The target is a TfoX/Sxy family protein from Paenibacillus sp.

Target sequence: MIGANGKRIRNMGDVGARWLASVGITTLEELAAVGSVEAYWRIREKHDGVNIVALYAMEGALLDMHWNELPPEVKDALHEQVGYRPKTKRTKVGSRPDGTSRM

Starting nanobody, numbered sequentially along the chain: QVQLQESGGGLVQAGGSLRLSCAASGRTFIINAMGWFRQAPGKEREFVAAIGVKVGVTNYADSVKGRFTISRDNAKNTVYLQMNSLKPEDTAVYYCAASLVGWRTDYFRYWGQGTQVTVSS

Predicted starting complex, target first:
């Protein structure tokens, strides 16, 4: 998978690139237009094994930094938007802000 | 911390133009997107335009497409809103805003103080 300017989207390995391609995202510009949070939900709907690191990887690409160097403020914003809840991992995809109320 | 400072508001005749500026300072490297919102008297704040800071994709409210242009100068950490063909309905306080994670309207968490734009008929 080759992003804009013939370069791979940063932080994304071969598996991550295939996940993004499966939802129509092959360039950094396309990822930026969709946003990391929406892209994360789209790939989770189609693929098993998508965890929070994929979200960090996509946001890191948009900020042009390594996924493990994301500042705490950025991680907190991402967690808020996806409703990240580690103790519910046995269920399928994580909570969406608007769609899944057990609370 | 991220701080945002707007400038360029004022009084203009209908059909005229204004250019707003928003300078970001502080921990600007964490900003994913910057944009503009506006609030007219008696109305809720509404989205106007946004631009990705690192990747320059743009988005506009339908009411301003073709008249307003958002742009950026990353060397200055500044975004601009060029407002052409202004109408009295554009009268509002214009707020600069920044998001760490994208440009959906609910993602913007840093805000400037606002700058008044008044379009006289």
């Amino acid at each position: 998978m080759i992003g804009a300017n013939g370069k791979r989207i940063r932080n994304m390995g071969d598996v991550g690139a295939r996940w993004l391609a499966s939802v129509g995202i092959t360039t950094l510009e396309e990822l930026a237009a969709v946003g990391s949070v929406e892209a994360y939900w789209r790939i989770r709907e189609k693929h098993d094994g998508v965890n929070i690191v994929a979200l960090y990887a996509m946001e890191g690409a948009l900020l042009d930094m390594h996924w493990n160097e994301l500042p705490p403020e950025v991680k907190d914003a991402l967690h808020e938007q996806v409703g990240y809840r580690p103790k519910t991992k046995r269920t399928k995809v994580g909570s969406r802000p608007d769609g899944t109320s057990r609370m | 911390q991220v701080q945002l400072q707007e400038s360029g508001g004022g009084l203009v005749q209908a059909g005229g133009s204004l250019r707003l500026s928003c300078a970001a300072s502080g921990r600007t490297f964490i900003i994913n997107a910057m944009g503009w919102f506006r609030q007219a008297p008696g109305k809720e704040r509404e989205f106007v335009a946004a631009i990705g800071v690192k990747v320059g994709v743009t988005n506009y409210a339908d009411s301003v497409k073709g008249r307003f242009t958002i742009s950026r100068d990353n060397a200055k950490n500044t975004v601009y809103l060029q407002m052409n063909s202004l109408k009295p309905e554009d009268t509002a306080v214009y707020y600069c805003a920044a998001s760490l994670v994208g440009w959906r309207t609910d993602y913007f968490r840093y805000w400037g103080q606002g700058t008044q734009v008044t379009v006289s008929s």

All structures and binding outcomes here were computed, and none was tested experimentally.

Predicted affinity for the K54M/V57I/Y107I mutant went down relative to the starting design. In CDR2, M54 traded target L63 for L28 and D64 while keeping L62, and I57 added target A33. In CDR3, I107 kept target Q81 but lost the tyrosine's contact with V37. The new contacts apparently did not repay the losses, though no single edit could be blamed.

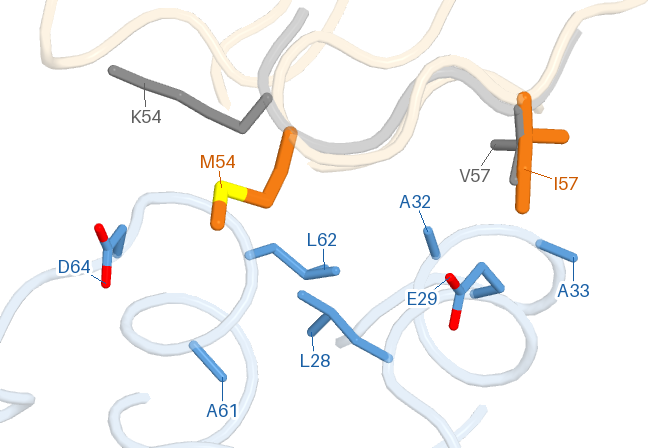
K54M and V57I near target L28, E29, A32, A33, L62 and D64, with old side chains gray, new ones orange and target residues blue. These views use one predicted model apiece and draw its polar contacts as dashes; the text counts only contacts that most of the models share.

The binder with N32G/R109L was predicted to fall far short of the starting design. N32 in CDR1 had hydrogen-bonded to target E59, whereas glycine only grazed L63. R109 in CDR3 had formed a salt bridge with target E80, which leucine could not replace. Leaving both carboxylates without these partners was the likely cost.

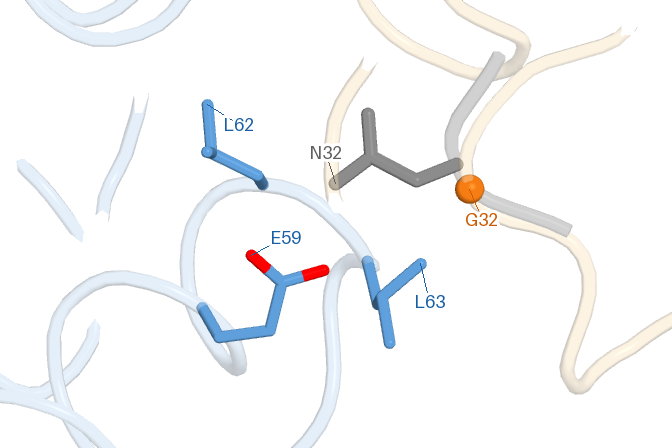
N32G beside target E59, L62 and L63.

The V101I/D106G mutant was expected to bind far better, and it became the best design so far. In CDR3, I101 kept valine's contacts with target A77 and L78 and also reached E59 and Q81, suggesting that the extra carbon filled space between the helices. D106 had only brushed target Q81, and glycine made no lasting contact, but removing a negative charge near an acidic surface may also have helped.

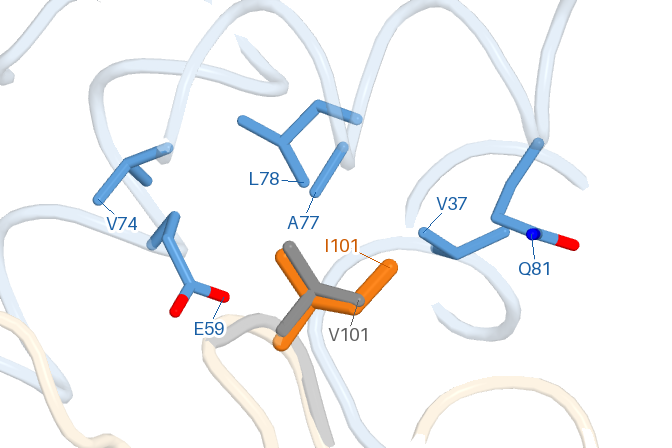
V101I among target V37, E59, V74, A77, L78 and Q81.

Computed affinity dropped sharply when I101K/R104S was made on that design. The edits put a charge in place of the well-packed isoleucine and removed the CDR3 arginine that had paired with target E38. Either could have been damaging, but the mutant could not be placed reliably on the target, so its contacts were unknown.

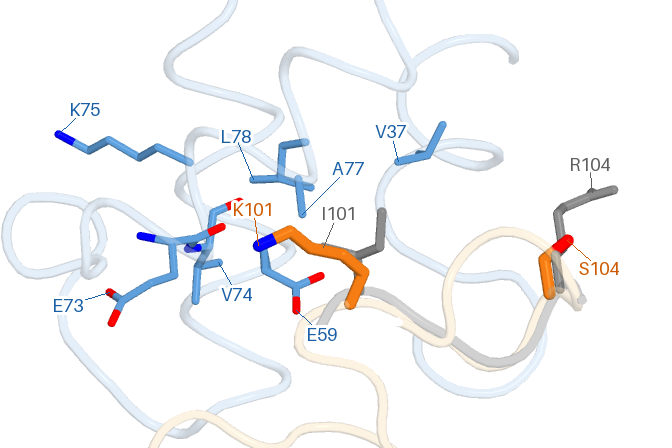
I101K and R104S laid onto the earlier design's pose, near target V37, E59, V74, A77 and L78.

The binder with G106S/R109K roughly matched the best design so far in predicted binding and was not kept. Neither residue at 106 held a steady contact. K109 lost arginine's packing against target A77 but preserved the salt bridge to E80, suggesting that the charge mattered more than the packing.

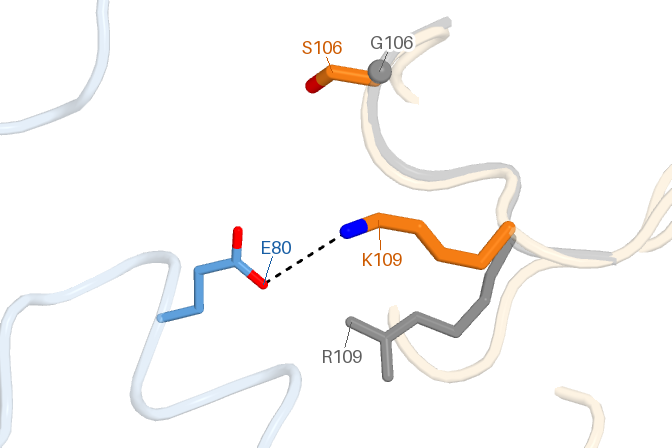
R109K and G106S with target E80, the old binder laid onto the new pose.

The L100F/I101L mutant was modelled as much less able to bind. F100 in CDR3 touched target E73 and V74 just as leucine had, so its bulk gained no new partner. L101 lost target Q81, and binder R109 came off target A77. Isoleucine's branching may have fitted better, or the ring may have been too large.

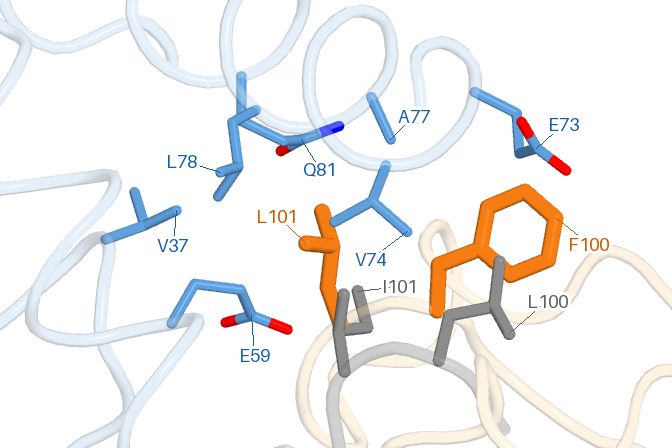
I101L and L100F against target E59, E73, V74, A77, L78 and Q81.

Predicted affinity for N32Y/R109K fell steeply. Y32 lost the hydrogen bond to target E59, and the pose shifted, pulling binder I30 away from target P71 and E73. K109 still paired with target E80 and had been tolerated earlier, so the tyrosine was the likelier cause.

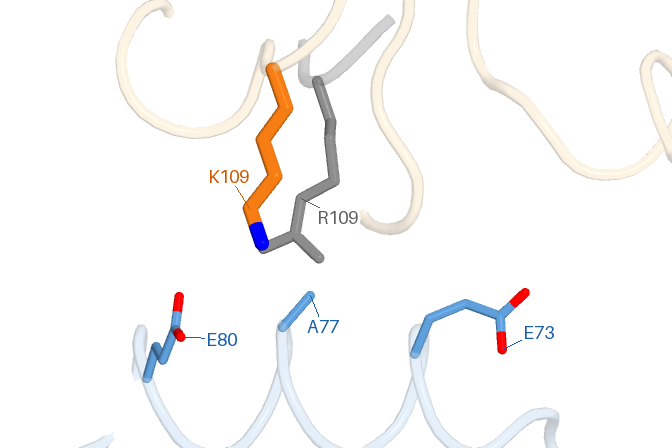
R109K near target E73, A77 and E80.

The binder with V53L/W103I underperformed the best design so far by a wide predicted margin. Position 53 in CDR2 made no stable contact before or after. In CDR3, I103 lost tryptophan's contact with target A33, while binder V57 slipped off target E29. These modest losses did not clearly explain so large a drop.

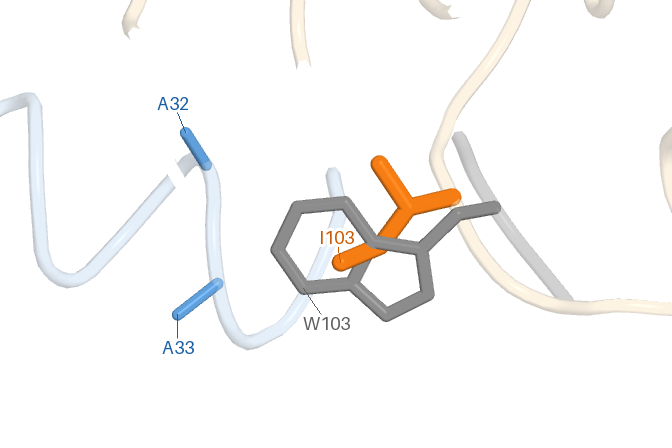
W103I beside target A32 and A33.

The I101V/R104S mutant was expected to bind less well. Returning to valine gave up target E59 and Q81, and serine lost the salt bridge to target E38. Binder W103 gained a hydrogen bond to the backbone of target A33, and binder Y107 reached target V37, but these apparently did not compensate.

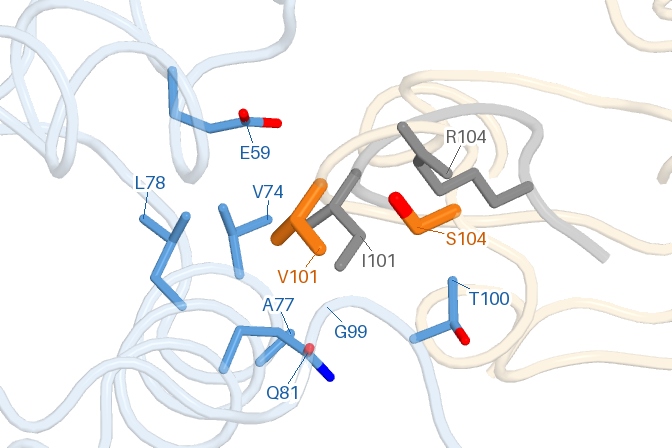
I101V and R104S with target E59, V74, A77, L78 and Q81.

Modelled affinity for I30Y/R109K went down. I30 in CDR1 had rested against target P71, E73 and V74, and tyrosine lost V74. Binder R104 also ended up near the like-charged target R42. Since K109 kept its salt bridge, a poorer fit of the ring on this small patch seemed the better explanation.

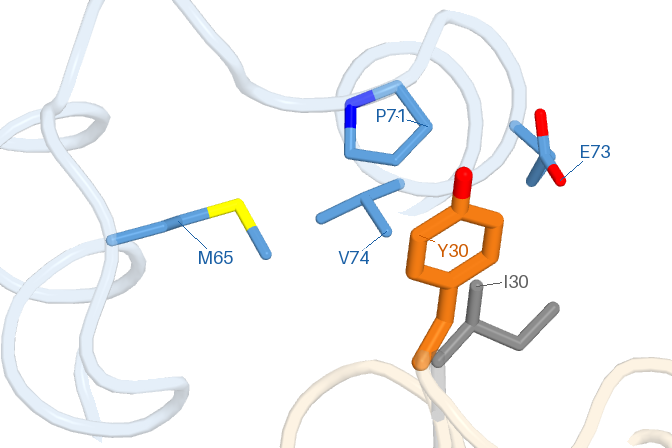
I30Y near target M65, P71, E73 and V74, the old binder laid onto the new pose.

The binder with N32V/R109N was predicted to trail the best design so far. V32 exchanged the hydrogen bond to target E59 for packing against L62 and L63, while N109 lost target E80 and only skimmed A77. Added hydrophobic contact seemed an inadequate substitute for the polar pairings.

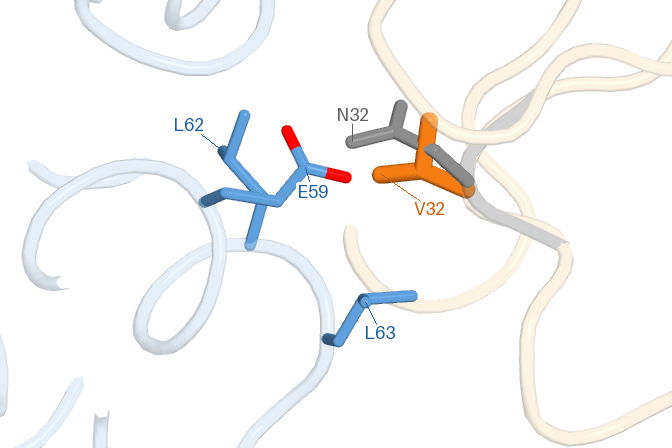
N32V near target E59, L62 and L63, the old binder laid onto the new pose.

The R27Y/L100T mutant was computed to be far less able to bind. R27 in CDR1 had formed a salt bridge with target E73, which tyrosine hardly reached. The shorter T100 kept target V74 but also lost E73. Both edits thus loosened the hold on the same glutamate, which probably explained the drop.

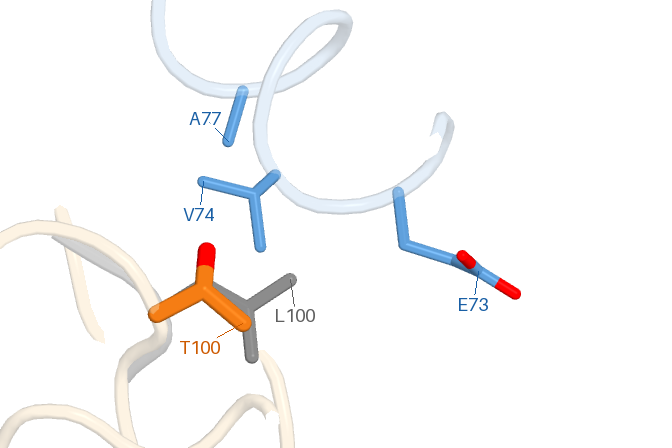
L100T beside target E73, V74 and A77.

Predicted affinity for W103M/T105P/G106S went up, and all three edits were carried forward. The contacts did not explain the gain: M103 only brushed target A32 and A33, where tryptophan had packed against A33, and binder positions 105 and 106 still had no steady partner. Proline restricts the backbone and might have stabilized a useful CDR3 shape, but it was not tried alone.

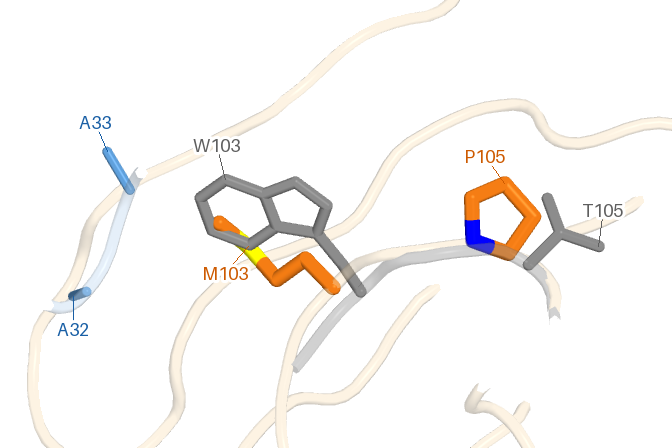
W103M and T105P with target A32 and A33.

The binder with V57S/L100F/Y107E fell far behind this new best design in predicted binding. S57 lost most of valine's packing on target E29, A32 and A33, and binder N32 lost its hydrogen bond to target E59. F100 and E107 kept their predecessors' partners, though the glutamate brought negative charge toward an acidic face. New hydrogen bonds from binder S106 to target Q81 did not rescue the mutant.

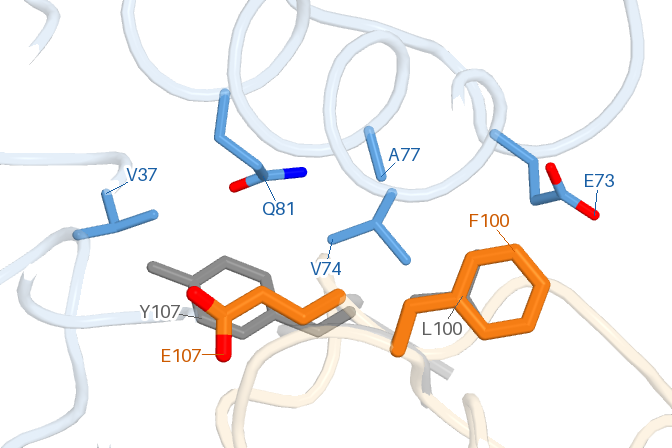
L100F and Y107E near target V37, E73, V74, A77 and Q81.

The I31L/G52T mutant was expected to bind better and became the best design so far. T52 in CDR2 packed against target A32, where glycine had offered no side chain, while position 31 in CDR1 still only grazed target L63. Binder L100 gained target A77 as binder I30 lost target V74. The threonine contact was a plausible source of the gain, although the edits were not separated.

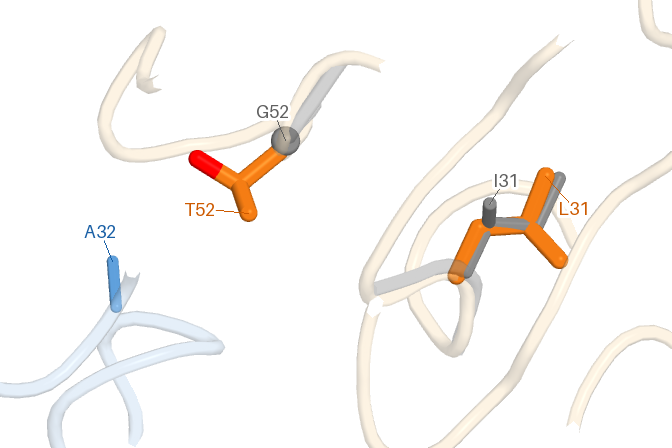
I31L and G52T with target A32.

Computed affinity went down when N32Y/R109K was made on this updated design. Y32 again lost target E59, and binder I30 again left target P71 and E73. This time K109 also lost target E80. The repeated pattern suggested that tyrosine at 32 disturbed how CDR1 sat on the target.

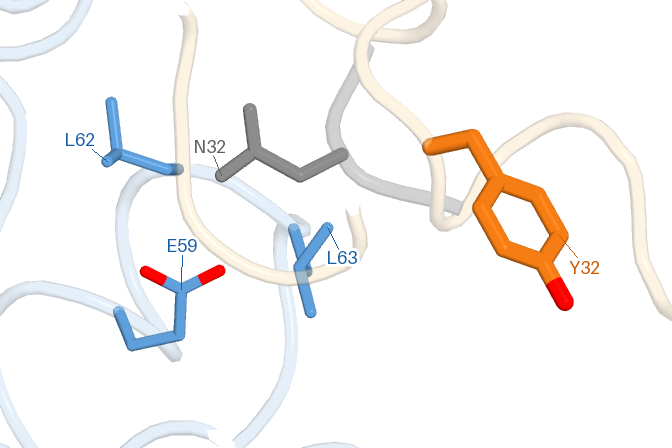
N32Y beside target E59, L62 and L63.

The best design overall carried I31L/G52T/V101I/W103M/T105P/D106S. It was predicted to bind far better than the start, with a confidently modelled interface.

Final sequence: QVQLQESGGGLVQAGGSLRLSCAASGRTFILNAMGWFRQAPGKEREFVAAITVKVGVTNYADSVKGRFTISRDNAKNTVYLQMNSLKPEDTAVYYCAASLIGMRPSYFRYWGQGTQVTVSS

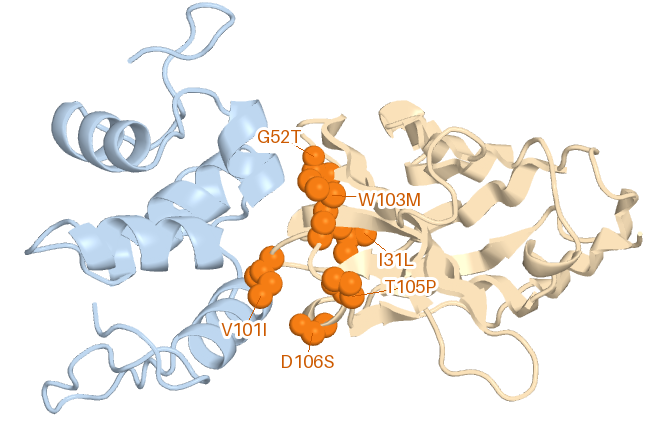
The final complex, with the target pale blue, the binder pale orange and side chains that differ from the start as orange spheres.

Overall, the predictions favored a binder that paired with this target's glutamates and covered the nearby helical surfaces with compact side chains. That meant positive charges at binder 27, 104 and 109 for target E73, E38 and E80, respectively, and a small hydrogen-bond donor, asparagine, at 32 for target E59. For packing, they favored I30, L100 and I101 along the target stretch from P71 to Q81, with Y107 also on Q81. In CDR2, they favored T52, V55 and V57 around target A32, and K54 against target L62 and L63. Binder M103, P105 and S106 were favored as a set despite making little contact.

Because edits came in groups, the warnings are inferences. The predictions argued against aromatic rings at binder 30, 32 and 100, shorter polar residues at 57 and 100, a charge at 101 or 107, and giving up a glutamate's partner in exchange for more hydrophobic surface.